Client: My target is a UPF0033 domain-containing protein from Nitrososphaerota: MKIDLSKQSNIKTLDLKGQICPWPVIFTMKELQKMNDGDILKVTIDHLPSTLNIPAAASKEGNEVVSSTEIGDGVFQIEIKHNII

My starting binder is this nanobody: DVQLVESGGGLVQPGGSLRLSCAASGFIVSDDYTGWFRQAPGKEREFIGTIMGRKGSTWYAVSEKGRFTISRDNSKNTLYLQMNSLRPEDTAVYYCARIDEPEPGRPRLYWGQGTLVTVSS

Computed backbone of the complex, before any changes:
């Protein structure tokens, strides 16, 4: 398995299925702020507005939204790379 | 013992401004997430925005459209909500809250008693 040829980062998961506004955004941002520069957070949600709100909040804080994918039946996974600055 | 006490509510005309205060005790506001919510008559409590951790970054619900600003004064352990261009639909009880997450994905909220803001001519 090849994850990355040039760098190494920790991957953390956060399961927020069943959570509704504002909790998916708040919990995602709290977890990101605990992470190291370059770490990846994979967030799982089933609340449709959070597919817009999480990327918006994360990007506003300087993080990189790597992907936002429906993984089945109204469940989405959002992958965010944490940037300290 | 965690306490949050909102103040600064009152009657204001449309287009006016109001600054709400939230005096916190029992925790350090800069060590945690705190935020503002409101509850209009007959509606569910609505999230306004949060100020996050020691960095003090803010995030706002899209519905406020830039009219509200959250700040804090760490020396007074106090959170503020500056509200501008107020409209009658902003009439609500405004609450500050400490947003704790003792375990991932499991919130614990500490609420103030609220302060009433009425926007009316």
């Amino acid at each position: 398995m090849k994850i990355d040829l040039s760098k190494q980062s920790n991957i953390k998961t956060l399961d927020l299925k069943g959570q509704i506004c504002p909790w998916p955004v708040i919990f995602t941002m709290k977890e990101l702020q605990k992470m190291n520069d370059g770490d990846i957070l994979k967030v799982t949600i089933d609340h449709l507005p959070s597919t817009l709100n999480i990327p918006a909040a994360a990007s506003k804080e300087g993080n990189e939204v790597v992907s936002s994918t429906e993984i089945g039946d109204g469940v989405f996974q959002i992958e965010i790379k944490h940037n300290i600055i | 013992d965690v306490q949050l006490v909102e103040s600064g509510g009152g009657l204001v005309q449309p287009g006016g401004s109001l600054r709400l205060s939230c005096a916190a005790s029992g925790f350090i506001v800069s060590d945690d997430y705190t935020g503002w919510f409101r509850q209009a008559p007959g509606k569910e409590r609505e999230f306004i925005g949060t100020i996050m951790g020691r960095k003090g970054s803010t995030w706002y619900a899209v519905s406020e459209k830039g009219r509200f600003t959250i700040s804090r004064d760490n020396s007074k352990n106090t959170l503020y909500l500056q509200m501008n261009s107020l409209r009658p639909e902003d009439t609500a009880v405004y609450y500050c809250a400490r947003i704790d997450e003792p375990e991932p994905g499991r919130p614990r909220l500490y609420w103030g008693q609220g302060t009433l803001v009425t926007v009316s001519s």

How does it sit?

Consultant: Every structure and binding outcome here is computed, not measured. Numbering runs sequentially along each chain. The binder's CDR3 and framework residues Phe37 and Phe47 cover a hydrophobic target patch of Pro22, Trp23, Ile26 and Phe27. CDR1 meets target Met29, Lys30 and Gln33, while CDR2 reaches target Val25 and Glu61.

Client: Binder Tyr33 lies against target Met29 and Lys30, hydrogen bonding to their backbone and to Gln33; binder Lys55 has no stable contact. Will Y33E+K55H engage the target more strongly?

Consultant: No, less strongly by prediction, with no reliable pose. Losing the ring's packing may hurt, but neither substitution can be blamed alone.

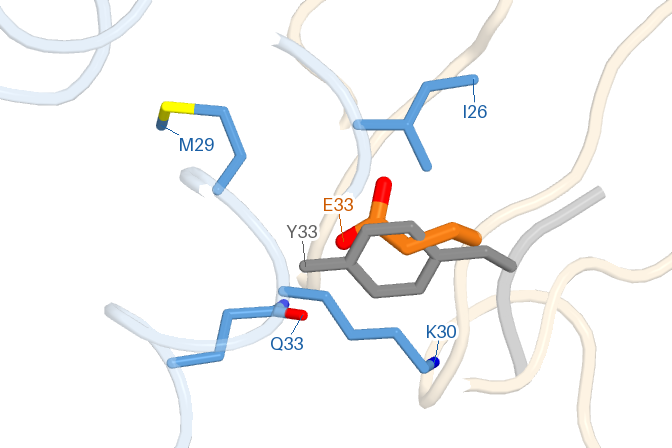
Y33E by target Ile26, Met29, Lys30 and Gln33, with the old side chain gray, the new orange and target residues blue. Each close-up shows one of several predicted models, with close polar atoms joined by dashes; the description keeps to bonds found in a majority of the models.

Client: Binder Ser57 hydrogen bonds to target Glu61. Does S57L bind more tightly or more loosely?

Consultant: Neither, in the predictions. Leucine's side chain cannot make that bond, so it may be dispensable, though the pose is uncertain.

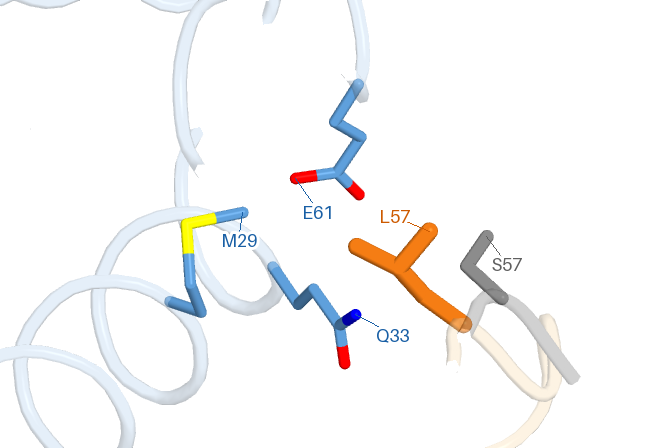
S57L with target Met29, Gln33 and Glu61.

Client: I need at least the starting design's binding. Does S57T, at that same Glu61 contact, clear the bar?

Consultant: It is predicted to match it. Threonine keeps the hydrogen bond and adds packing on Glu61, to no evident benefit. Ties are not carried forward, so the starting design remains the baseline.

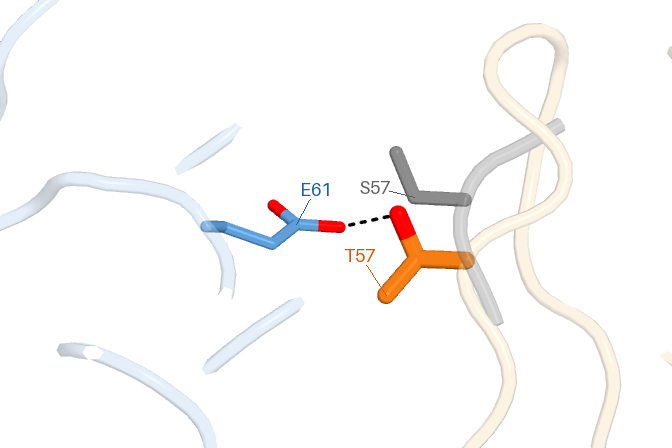
S57T beside target Glu61.

Client: Is binding lower or higher after K55R, at the unengaged CDR2 lysine?

Consultant: Essentially the same, as computed. Arginine reaches target Glu61, but hydrogen bonds from binder Tyr33 to target Lys30 and binder Gly105 to target Gln19 disappear, perhaps cancelling the gain.

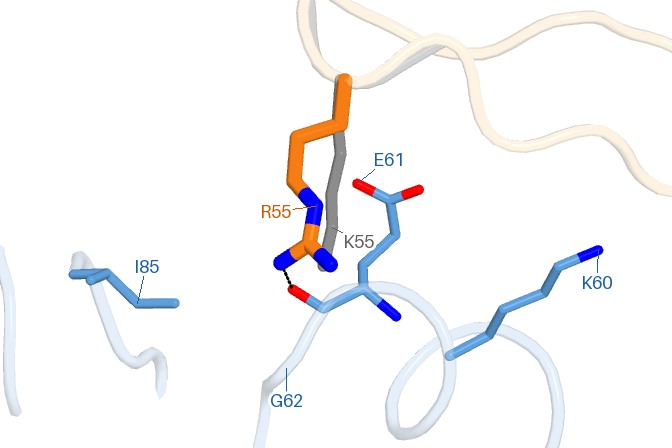
K55R near target Lys60, Glu61 and Ile85, with the old binder laid onto the new pose.

Client: Will Y33A+S57T strengthen engagement, changing the ring on target Met29 and Lys30 and the serine on Glu61?

Consultant: No, predicted strength is similar, without a dependable pose. Since S57T alone is neutral, the tyrosine seems to contribute little overall.

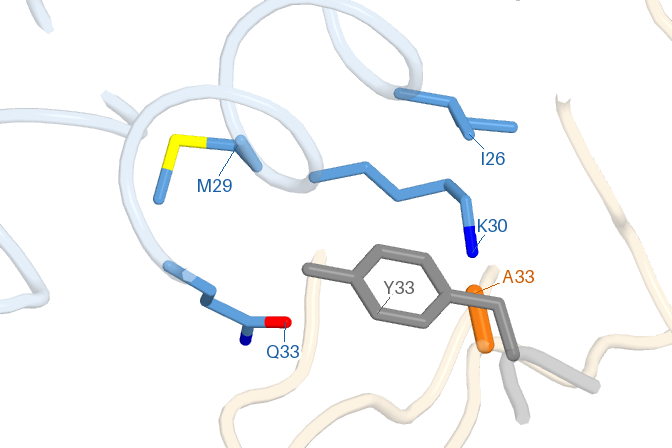
Y33A with target Ile26, Met29, Lys30 and Gln33.

Client: Y33L+G105F replaces that tyrosine and CDR3's Gly105, whose backbone bonds to target Gln19. Tighter or looser?

Consultant: Neither; this mutant is expected to bind about as well. Its pose is too uncertain to explain why.

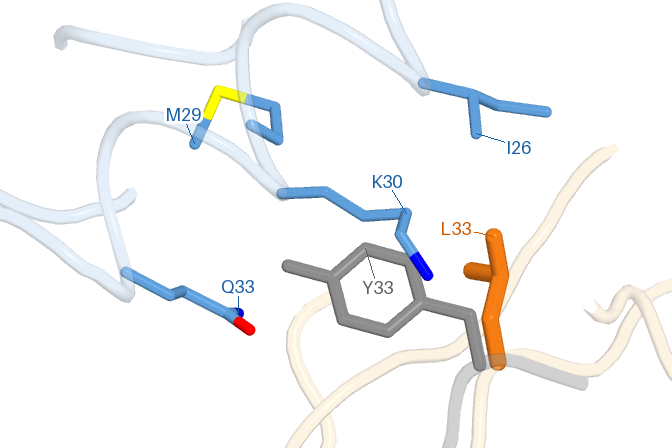
Y33L with target Ile26, Met29, Lys30 and Gln33.

Client: CDR3's Pro107 rests on target Trp23 and Phe27. Does P107E at least equal the baseline?

Consultant: No, its predicted binding falls short. No clear pose emerges, but a charged carboxylate plausibly suits that aromatic surface poorly.

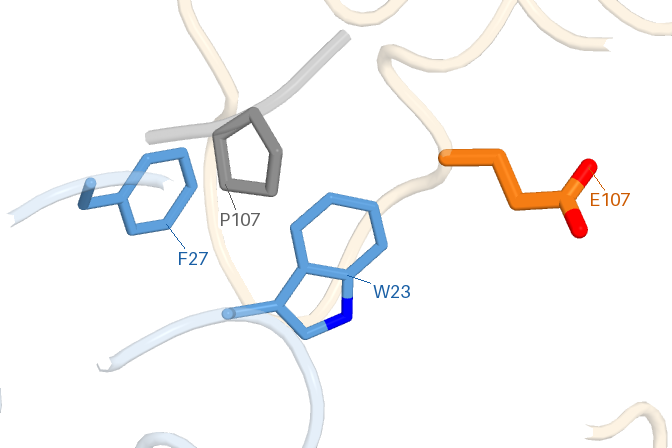
P107E laid onto the earlier design's pose, beside target Trp23 and Phe27.

Client: Y33F removes the hydroxyl from the tyrosine that bonds to target Met29, Lys30 and Gln33. Is binding lower or higher?

Consultant: Much higher by prediction, making this the baseline. Phe33 packs against all three without the hydrogen bonds, and binder Lys55 now meets target Glu61. The hydroxyl may have cost more to strip of water than its bonds repaid, offsetting the ring's benefit.

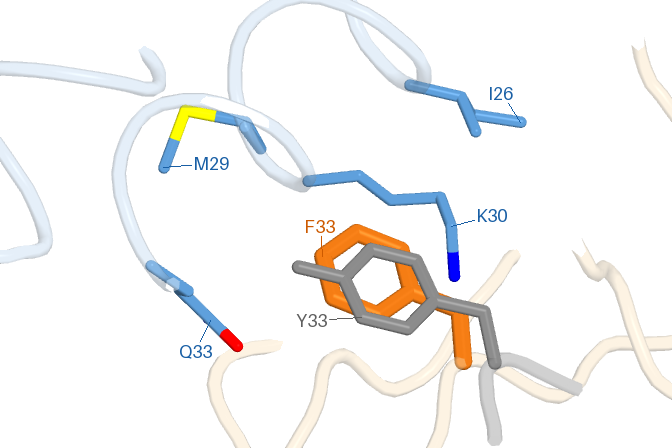
Y33F among target Ile26, Met29, Lys30 and Gln33.

Client: CDR3's Ile99 contacts target Trp23 and Ile26, with a backbone bond to Lys30. Will I99F engage more strongly?

Consultant: Yes, as modelled, and it joins the baseline. Phe99 keeps those contacts and adds target Pro22, probably filling the hydrophobic patch better. Binder Phe33 also gains target Ile26. Binder Asp32 loses its salt bridge to Lys30, while binder Glu101 escapes the like charge of target Glu31.

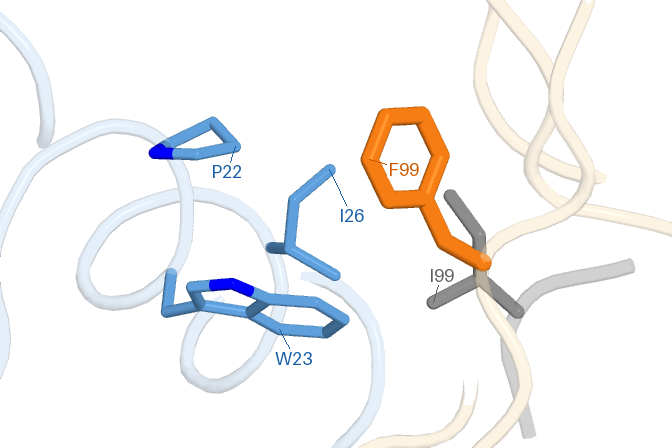
I99F against target Pro22, Trp23 and Ile26.

Client: CDR3's Arg108 only grazes target Trp23. Does R108T tighten or loosen binding?

Consultant: Neither, by prediction. Threonine is just as peripheral, which probably explains it.

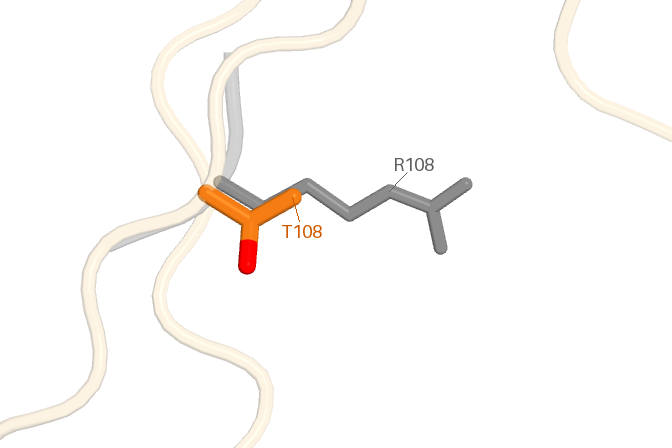
R108T, with no target residue near enough to draw.

Client: CDR2's Trp59 sits on target Pro22, Val25 and Asn53. Does W59M hold up to the baseline?

Consultant: No, it is predicted to fall far short. Methionine touches the same residues, but binder Thr58 loses its hydrogen bonds to target Lys60, and new contacts elsewhere in CDR2 fail to compensate. The broad, rigid indole may brace this stretch.

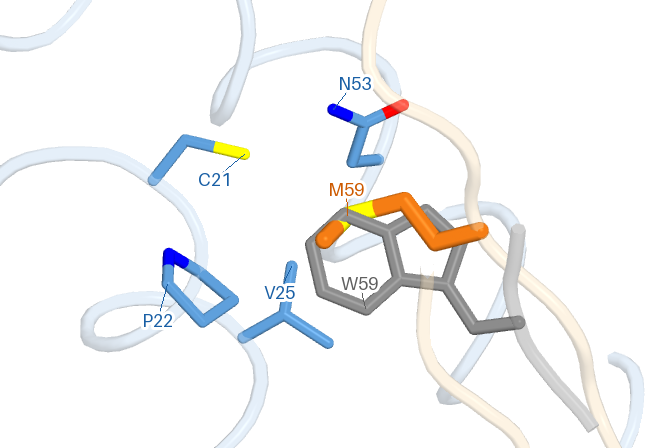
W59M with target Cys21, Pro22, Val25 and Asn53.

Client: P107G+R108Y changes the proline on target Trp23 and Phe27, and the arginine skimming Trp23. Lower or higher?

Consultant: Computed binding is higher, and both enter the baseline. Neither new residue makes much contact, but binder Gly105 regains its backbone bond to target Gln19. Glycine may let the loop settle differently, though the two effects are not separated.

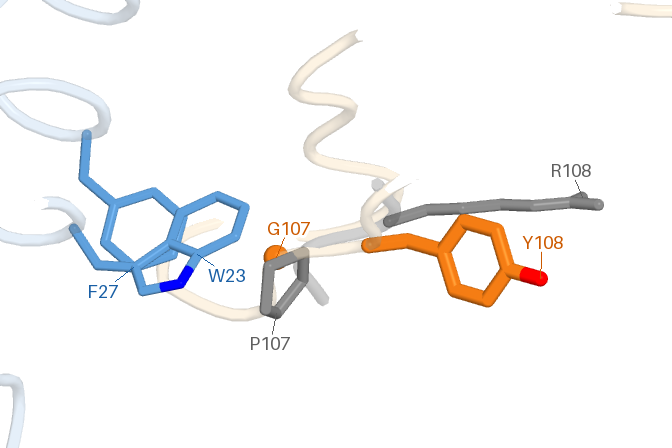
P107G+R108Y near target Trp23 and Phe27.

Client: Binder Ser30 has no lasting contact, and Tyr108 just brushes target Trp23. Will S30R+Y108I engage more strongly?

Consultant: No, about as strongly in the predictions. Both positions stay marginal, suggesting that tyrosine is not essential at 108.

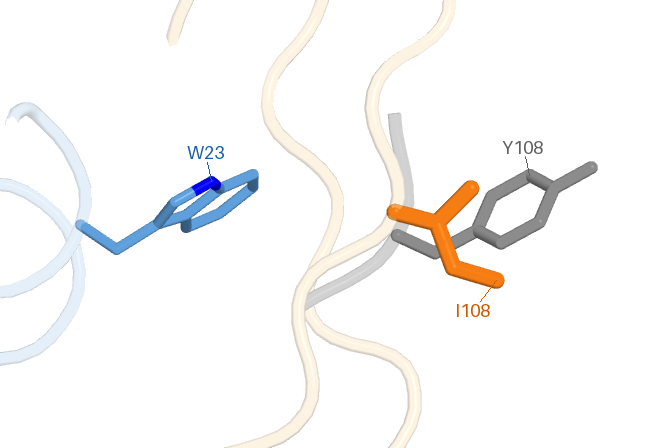
Y108I near target Trp23.

Client: Binder Phe33 now lies against target Ile26, Met29, Lys30 and Gln33. Is F33I tighter or looser?

Consultant: Far looser, as modelled. Isoleucine loses Met29 and Gln33, and hydrogen bonds from binder Met52, Thr58 and Phe99 go too. A shorter, branched side chain apparently cannot span this helix face.

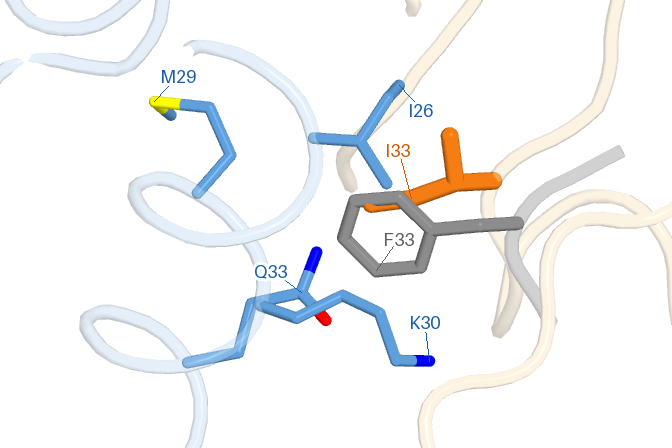
F33I with target Ile26, Met29, Lys30 and Gln33.

Client: Binder Phe99 covers target Pro22, Trp23 and Ile26. Does F99Y meet the baseline?

Consultant: No, predicted binding is far weaker. The Pro22 contact goes, as does binder Met52's backbone bond to target Gln33, although binder Asp32 recovers its salt bridge. The hydroxyl is probably unwelcome on this nonpolar patch.

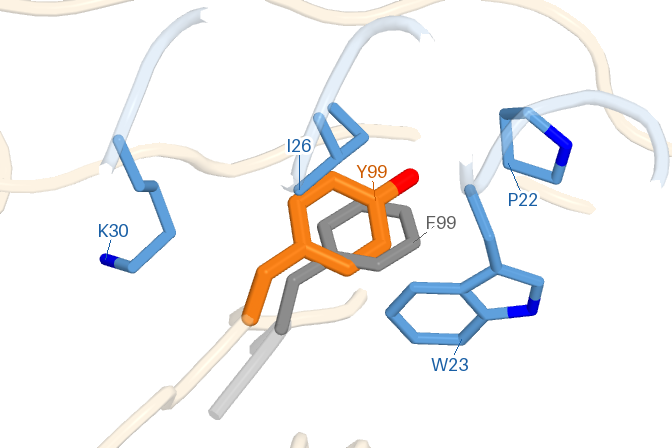
F99Y with target Pro22, Trp23, Ile26 and Lys30.

Client: CDR2's Gly53 scarcely reaches target Gln33. Is binding lower or higher after G53N?

Consultant: Much lower, as computed. Asparagine adds no real contact, and the interface rearranges: despite new packing elsewhere, binder Met52 loses its bond to Gln33 and binder Lys55 leaves target Glu61. The loop may need glycine's small size or backbone freedom.

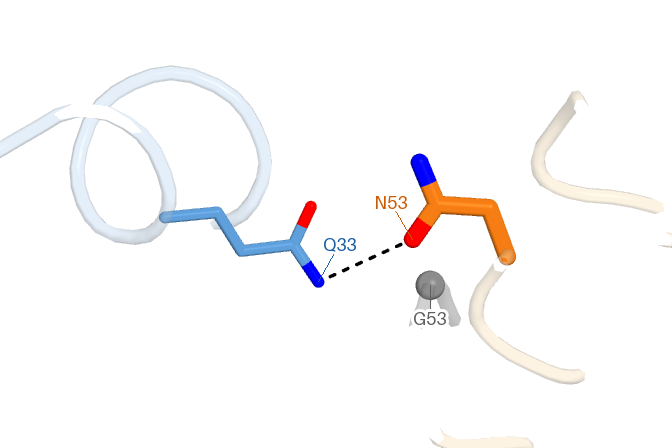
G53N beside target Gln33.

Client: Binder Lys55 now rests against target Gln33 and Glu61. Will K55R strengthen engagement in this setting?

Consultant: No, expected strength is about the same. Arginine keeps both contacts and bonds to Glu61's backbone, so either long, positive side chain seems to serve.

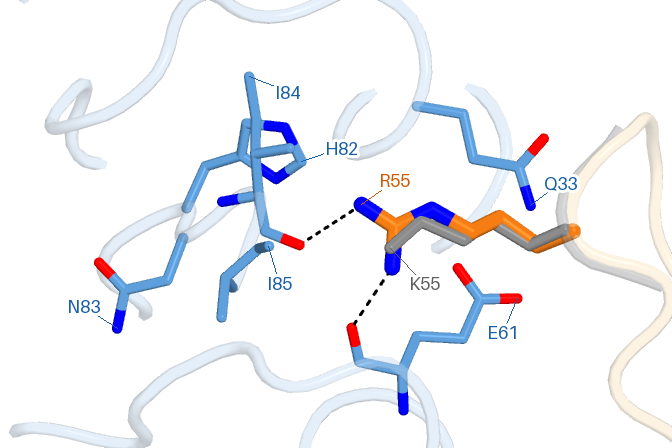
K55R with target Gln33, Glu61 and His82 through Ile85.

Client: F33D+R106F replaces the ring spanning target Ile26 to Gln33 and a CDR3 arginine grazing target Phe27. Tighter or looser?

Consultant: Far looser by prediction. Asp33 trades the packing for a salt bridge to target Lys30, Phe106 stays peripheral, and the pose shifts, costing CDR2 contacts with target Gln33 and Glu61. Given F33I, the missing ring is the likelier cause, though this mutant does not isolate it.

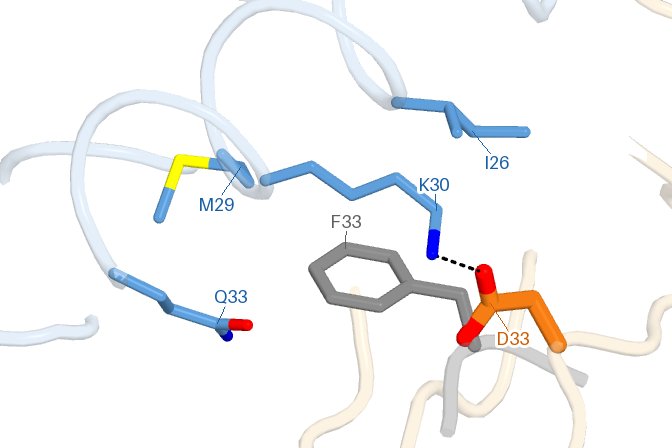
F33D with target Ile26, Met29, Lys30 and Gln33.

Client: Which design comes out best?

Consultant: Y33F+I99F+P107G+R108Y, predicted to bind far better than the start, with a confidently modelled interface: DVQLVESGGGLVQPGGSLRLSCAASGFIVSDDFTGWFRQAPGKEREFIGTIMGRKGSTWYAVSEKGRFTISRDNSKNTLYLQMNSLRPEDTAVYYCARFDEPEPGRGYLYWGQGTLVTVSS

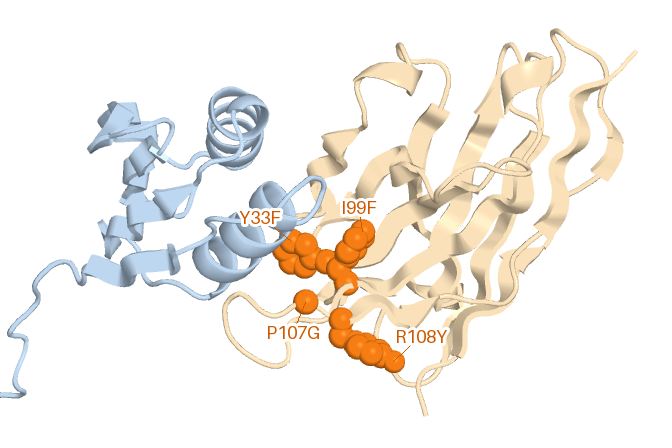
The final complex, with the target pale blue, the binder pale orange and side chains changed from the start as orange spheres.

Client: What does this target want from a binder?

Consultant: The predictions favor aromatic packing at three binder positions: Phe33 across target Ile26, Met29, Lys30 and Gln33; Phe99 on target Pro22, Trp23 and Ile26; and Trp59 on target Pro22, Val25 and Asn53. Hydrogen bonds surround them, from binder Met52, Ser57, Thr58 and Gly105 to target Gln33, Glu61, Lys60 and Gln19, respectively.

In the binder's loops, they favor keeping Gly53 and adopting Gly107 with Tyr108, while positions 55, 57 and 108 tolerate some variation. They disfavor a ring hydroxyl at 33 or 99, giving up the ring at 33 or 59, and probably acidic residues at 33 or 107. An added hydrogen bond or salt bridge is no assurance of better predicted binding, particularly when it costs packing.